The target is a MarR-family DNA-binding transcriptional regulator from Megamonas, with the sequence: MLVPDTMRLGQLIYEINKKMIARQNNNLVSLGVTVQQALVIAYLDKSKDKKVTQRMIEIGLNNTNPTVTNIIKSMMSKNLIYKIQDKVDKRKYYLYLTPLGLSIASECAKRMEATDIAAYKNLTEEELKTLRVLLEKVEF

The starting design is a minibinder of 85 residues: PELAEEFQEIIELLKKGGPEEIAEALARAKKIREEGRSDPRYLEAIERILEALLENGDDMDEELKAQLINIAILGLIYLKKKAEQ

This is the structural model for those sequences.
Amino acid sequence: MLVPDTMRLGQLIYEINKKMIARQNNNLVSLGVTVQQALVIAYLDKSKDKKVTQRMIEIGLNNTNPTVTNIIKSMMSKNLIYKIQDKVDKRKYYLYLTPLGLSIASECAKRMEATDIAAYKNLTEEELKTLRVLLEKVEF
Amino acid sequence: PELAEEFQEIIELLKKGGPEEIAEALARAKKIREEGRSDPRYLEAIERILEALLENGDDMDEELKAQLINIAILGLIYLKKKAEQ
Repeated sequence: MLVPDTMRLGQLIYEINKKMIARQNNNLVSLGVTVQQALVIAYLDKSKDKKVTQRMIEIGLNNTNPTVTNIIKSMMSKNLIYKIQDKVDKRKYYLYLTPLGLSIASECAKRMEATDIAAYKNLTEEELKTLRVLLEKVEF
Repeated sequence: PELAEEFQEIIELLKKGGPEEIAEALARAKKIREEGRSDPRYLEAIERILEALLENGDDMDEELKAQLINIAILGLIYLKKKAEQ
């Protein structure tokens, strides 16, 4: 019957993550992107010196292939990214920011950071450091 | 006003869309970037598109080519509008 404290902690983590995603999306609405799309923009902006595949985005965002495919499709329809087929391996595509995607990349990053900082304003720097270390110890 | 006209000329080259026009558009975009007369990040993004069209154009379908040209033109329209302010 009784759920150990670790299961209650799992519910808390789930609820915190759900609230953070909702706040991130809300603070990005005027830019026309979701938090997942803003993360892809940030990744591409940070990675402009290398060729980025969908596989790299799947790994970097820890997301499944179908989910990332849908994110990319939506971003392409919004004119935020485009893709170029590899010259040698026809199954490979590289993803790039359009000028429009580039134009909002700095503001996307700024808003995501501000939302993150606001969420943890009641924690000291030491508490945040400890929390990060403890969360990184969680294994599946 | 001079920079805005230069961007408009590049746009007109891309509307014609042949390999020679794309190569000339790329050369003009690079010159503007090297002279520091416009935002280099936007120009680099546009140049990357034009380079891909020149390097891979034979392997692209016509729909993808048109898409990439339109993306480059939209970027140039943005830069032209900034130059008019």

The site combines a strand surface of the target (Tyr82, Ile84, Tyr96) with an adjoining helical patch (Pro99, Leu102, Ser103), bordered by the charged Asp45, Lys48 and Lys87. The binder meets it with its third and fourth helices. All structures and changes in binding described here are a computational model's predictions, not experimental observations. Each variant is compared with its parent, the best design so far.

## Trial 1: position 49

With tyrosine in place of Ile49, the design is predicted to bind worse. Ile49, on the binder's third helix, rests against the target's Tyr82. The variant cannot be placed reliably, so crowding by the larger ring is only a plausible explanation.

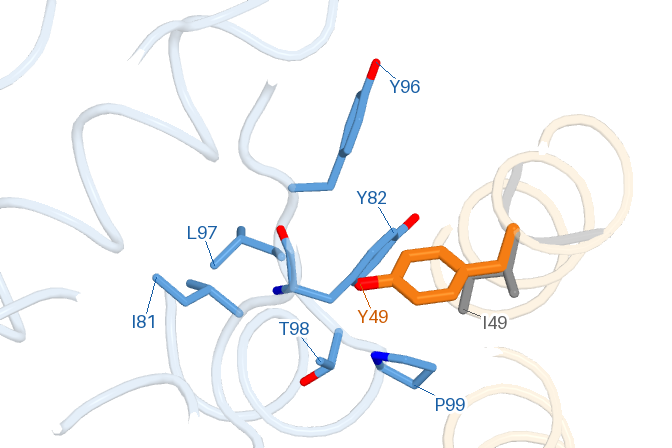
Tyrosine (orange) in place of Ile49 (gray), overlaid on the parent's pose, with target residues including Tyr82 and Pro99 in blue. The close-ups each come from a single predicted structure, whose polar contacts are dashed; only those that persist from model to model count as bonds in the text.

## Trial 2: positions 45, 46 and 48

Glycine in place of Ala45, methionine in place of Ile46 and tyrosine in place of Arg48 make predicted binding far worse. In the parent, Arg48 lies against the target's Tyr96, while the other two only graze the site. The new contacts are uncertain. Glycine may destabilize the helix, but no single change can be blamed.

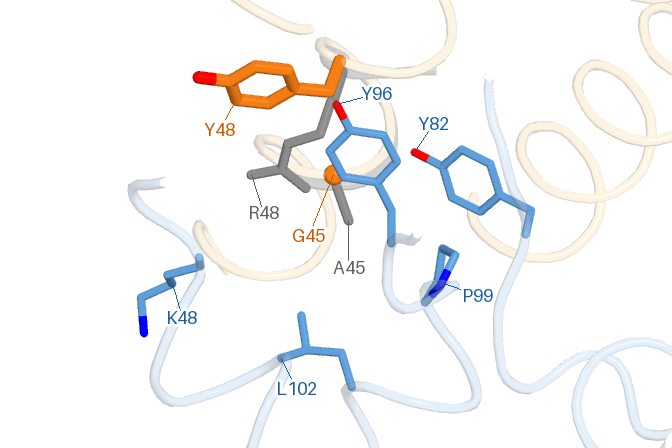
Tyrosine in place of Arg48 and glycine in place of Ala45, overlaid on the parent's pose near target Tyr82, Tyr96 and Pro99.

## Trial 3: position 49

A variant with tryptophan in place of Ile49 is predicted to bind far worse. Again no dependable arrangement emerges. Since tryptophan is larger than tyrosine and costs more, the space beside the target's Tyr82 probably suits a compact aliphatic side chain.

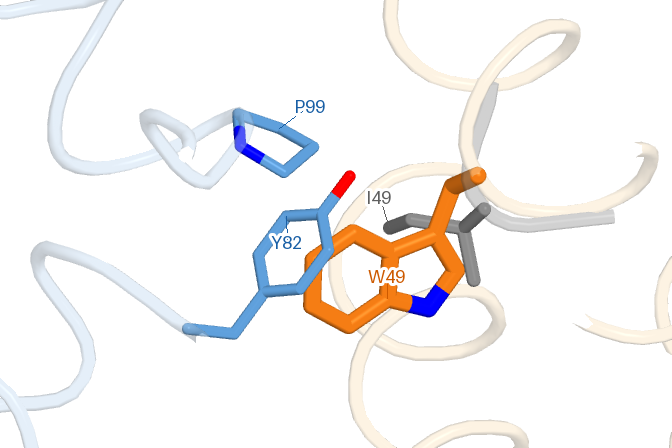
Tryptophan in place of Ile49, overlaid on the parent's pose beside target Tyr82 and Pro99.

## Trial 4: position 41

Lysine in place of Arg41 leaves predicted binding about the same. Both side chains form a salt bridge with the target's Asp45, lean on its Leu102 and sit near its like-charged Lys48. Either long, positive residue appears to serve, and the parent keeps arginine.

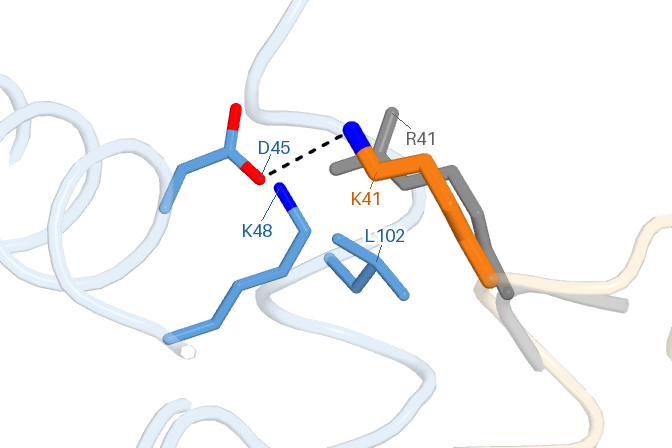
Lysine in place of Arg41, with target Asp45, Lys48 and Leu102.

## Trial 5: position 46

With tryptophan in place of Ile46, the binder is predicted to bind worse. The ring settles against the target's Pro99, which isoleucine hardly reaches, and binder Ile49 also gains contact there. Binder Leu68 loses the target's Ile84, but that happens without penalty in trial 4, so the contacts do not explain the decline.

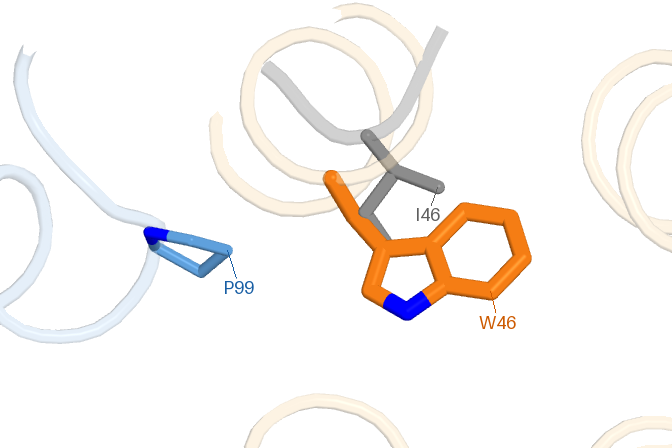
Tryptophan in place of Ile46, beside target Pro99.

## Trial 6: positions 41, 46 and 59

Glutamate in place of Arg41, leucine in place of Ile46 and serine in place of Asp59 give a design predicted to bind worse. Glu41 pairs with the target's Lys48 but brings a negative charge close to Asp45, the former salt-bridge partner. Leu46 meets the target's Pro99, and Ser59 just brushes its Lys90. The charge reversal is a likely cause, although it is not tested alone.

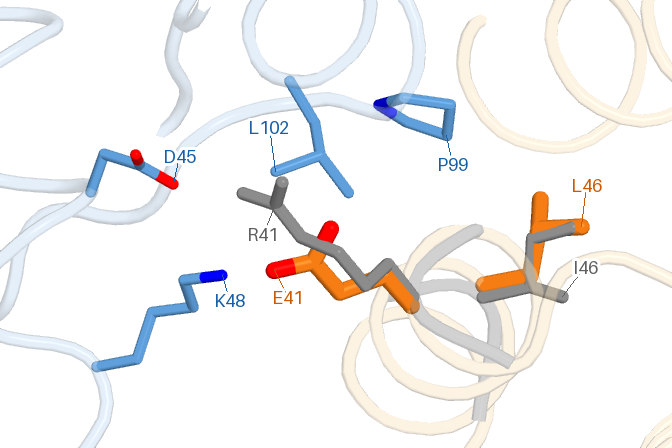
Glutamate in place of Arg41 and leucine in place of Ile46, with target Asp45, Lys48 and Pro99.

## Trial 7: position 45

Leucine in place of Ala45 makes little difference to predicted binding. Alanine skims the target's Tyr82, Pro99 and Leu102, whereas leucine presses on Leu102. Binder Leu68 meanwhile loses the target's Ile84. The added hydrophobic contact brings no net benefit, and alanine stays.

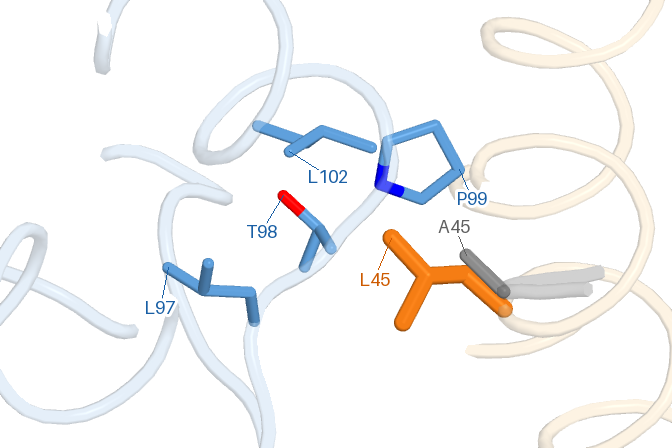
Leucine in place of Ala45, near target Pro99 and Leu102.

## Trial 8: position 41

The design carrying tryptophan in place of Arg41 is predicted to bind worse. Its position on the target is uncertain, but a neutral ring cannot reproduce the salt bridge to the target's Asp45. Together with the lysine and glutamate variants, this suggests that positive charge matters here.

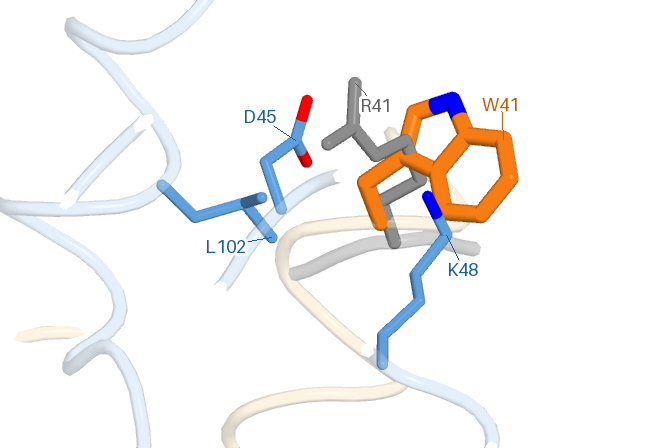
Tryptophan in place of Arg41, with target Asp45, Lys48 and Leu102.

## Trial 9: position 48

Predicted binding is essentially unchanged by glutamate in place of Arg48. Contact with the target's Tyr96 gives way to a glancing touch on its Tyr82, while binder Ala45 gains contact with the target's Pro99. The arginine seems dispensable, though it remains in the parent.

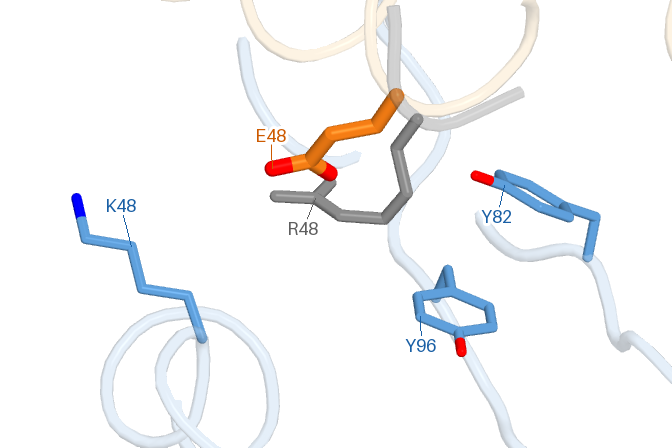
Glutamate in place of Arg48, with target Lys48, Tyr82 and Tyr96.

## Trial 10: positions 59, 68 and 74

With leucine in place of Asp59, isoleucine in place of Leu68 and phenylalanine in place of Leu74, the design is predicted to bind far worse. Of the original residues, only Leu68, on the fourth helix, is firmly engaged, against the target's Tyr82 and Ile84. A side chain branching nearer the backbone might spoil that fit, but the changes come together and yield no trustworthy model of the complex.

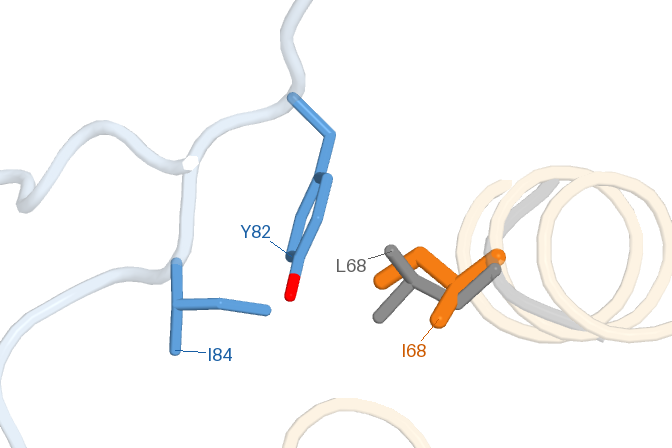
Isoleucine in place of Leu68, overlaid on the parent's pose beside target Tyr82 and Ile84.

## Trial 11: position 48

With glutamine in place of Arg48, the variant is predicted to bind about as well as the parent. Glutamine lies against the target's Tyr96 as arginine does, and is not adopted. Positive, negative and neutral residues fare alike, so charge appears unimportant at this position.

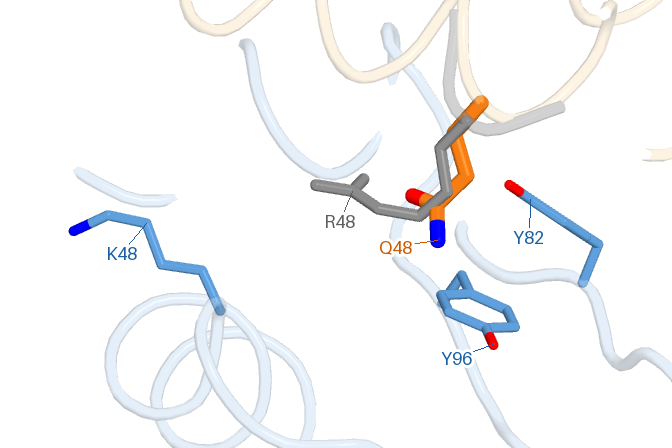
Glutamine in place of Arg48, with target Lys48, Tyr82 and Tyr96.

## Trial 12: position 52

With isoleucine in place of Ala52, the design is predicted to bind better. Alanine reaches only the target's Ile84, while isoleucine also meets its Tyr82 and Tyr96. The larger hydrophobic group probably fills space over the strands that a methyl leaves open. This variant becomes the parent.

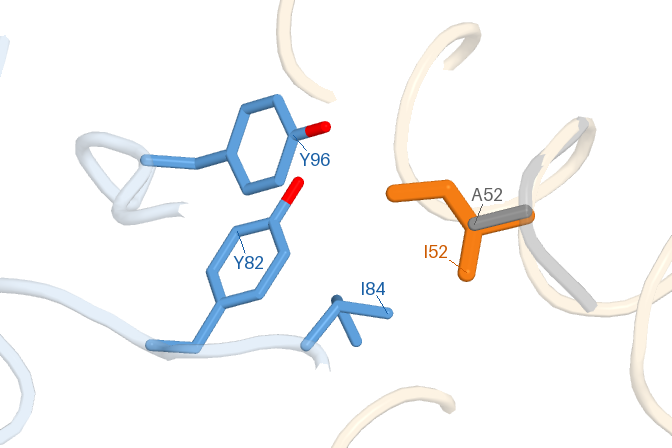
Isoleucine in place of Ala52, with target Tyr82, Ile84 and Tyr96.

## Trial 13: position 42

Isoleucine in place of Tyr42 gives a design predicted to bind better. It retains tyrosine's contacts with the target's Pro99 and Ser103 and adds Leu102. On the binder's fourth helix, Leu74 gains the target's Asn79 and Leu100, and Tyr78 its Ser103, although binder Ile52 loses Tyr82 and Tyr96. The smaller side chain may let the binder sit closer to the helical patch. The change is carried forward.

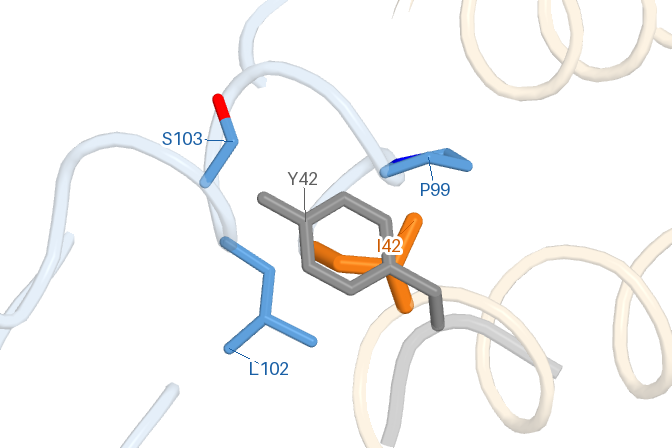
Isoleucine in place of Tyr42, with target Pro99, Leu102 and Ser103.

## Trial 14: position 45

In the new parent, leucine in place of Ala45 again leaves predicted binding level. Alanine already rests on the target's Pro99, and leucine adds its Leu102. The position seems to tolerate the bulk without needing it, so alanine is retained.

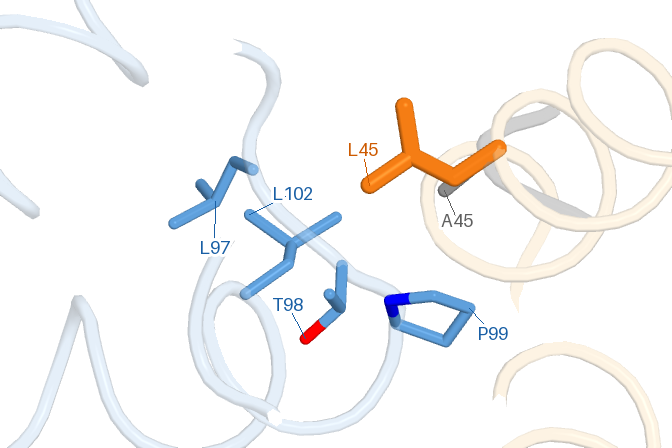
Leucine in place of Ala45, with target Leu97, Thr98, Pro99 and Leu102.

## Trial 15: positions 46, 56 and 71

A variant combining leucine in place of Ile46, glutamine in place of Asn56 and asparagine in place of Ile71 is predicted to bind better. Leu46 eases away from the target's Pro99, the longer Gln56 lies along its Lys87, and Asn71 keeps its Thr98 but releases Tyr82. Binder Ile52 regains that tyrosine, while Leu74 loses the target's Leu100. Longer reach at 56 or a polar neighbor for the threonine could help, but the contributions cannot be separated. All three changes pass into the parent.

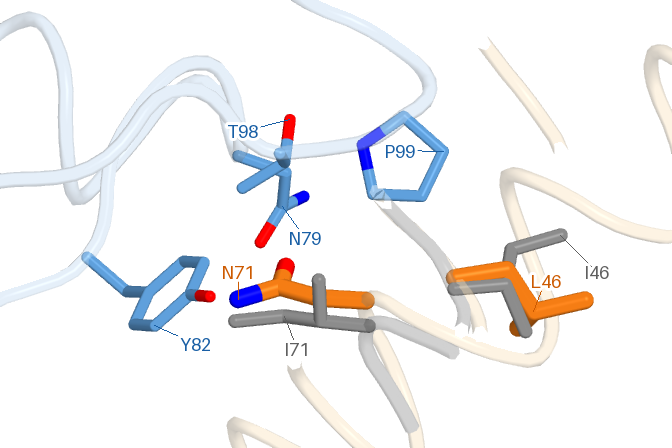
Asparagine in place of Ile71 and leucine in place of Ile46, with target Tyr82, Thr98 and Pro99.

## Trial 16: positions 38, 52 and 71

Glycine in place of Ser38, alanine in place of Ile52 and isoleucine in place of Asn71 make predicted binding worse. Loop position 38 has no lasting target contact either way, and position 71 stays on the target's Thr98. Ala52 loses the target's Tyr82, and binder Leu68 loses its Ile84.

New polar contacts do not compensate: binder Glu55 and Asp59 form salt bridges with the target's Lys87 and Lys90, and Gln56 hydrogen-bonds to the backbone of its Gln85. Reduced packing at 52 would fit trial 12, though the other changes may contribute.

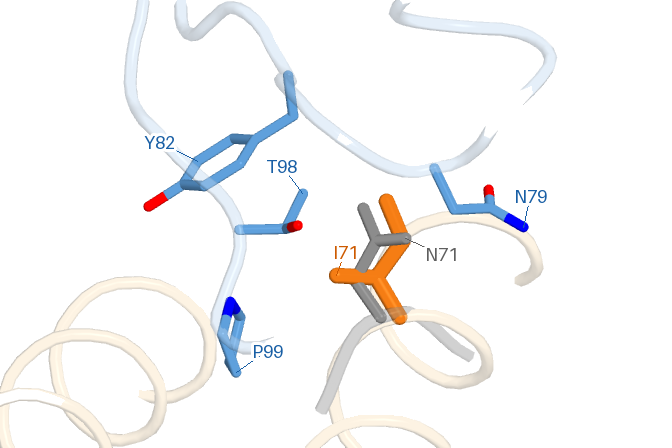
Isoleucine in place of Asn71, with target Asn79, Tyr82, Thr98 and Pro99.

## Trial 17: positions 42, 64 and 74

With serine in place of Ile42, valine in place of Leu64 and arginine in place of Leu74, the design is predicted to bind far worse. Ser42 trades packing against the target's Pro99, Leu102 and Ser103 for a hydrogen bond to the Pro99 backbone. Val64 loses a faint contact with the target's Lys83, and Arg74 remains against its Asn79. Loss of hydrophobic cover at 42 is a reasonable explanation, but this trial does not isolate it.

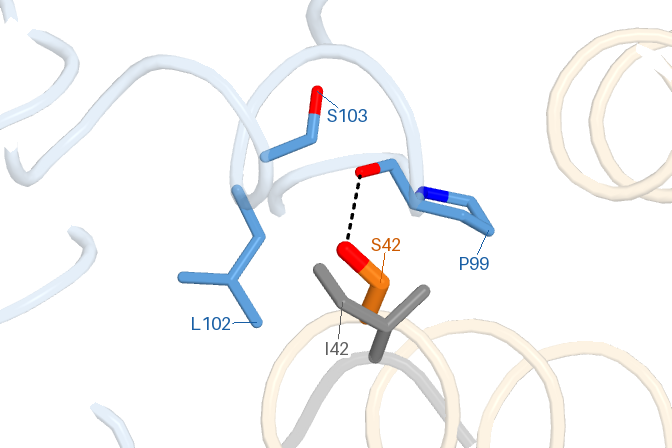
Serine in place of Ile42, with target Pro99, Leu102 and Ser103.

## The final design and the target's preferences

The best design is that of trial 15, predicted to bind far better than the start, with a confidently modelled interface. It carries Ile42, Leu46, Ile52, Gln56 and Asn71: PELAEEFQEIIELLKKGGPEEIAEALARAKKIREEGRSDPRILEALERILEILLEQGDDMDEELKAQLINNAILGLIYLKKKAEQ

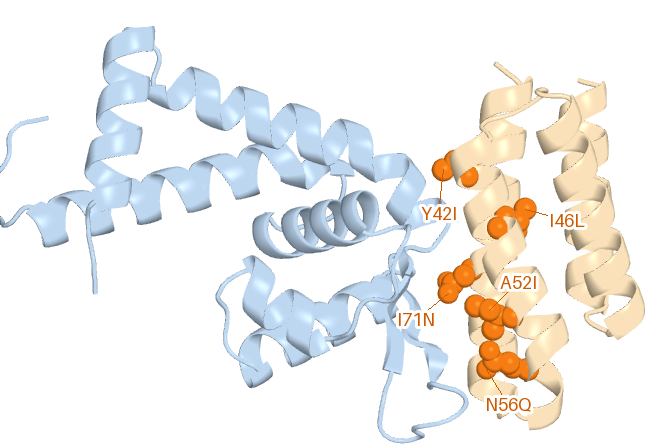
The final complex, with the target in pale blue, the binder in pale orange and side chains that differ from the start as orange spheres.

The predictions favor a binder face built from medium-sized aliphatic side chains: Ile42 against the target's Pro99, Leu102 and Ser103, Ile49 against its Tyr82 and Pro99, and Ile52 and Leu68 over its Tyr82 and Ile84. Alongside these, they favor arginine or lysine at binder position 41 to pair with the target's Asp45. Leu46, Gln56 and Asn71 are supported only as a group. Binder position 45 accepts alanine or leucine, and position 48 accepts arginine, glutamine or glutamate.

The same predictions argue against aromatic rings at binder positions 42 and 49, tryptophan at 41 or 46, and a residue as small as alanine at 52. Less directly, they disfavor a negative charge at 41 and exchanging hydrophobic packing for polar contacts.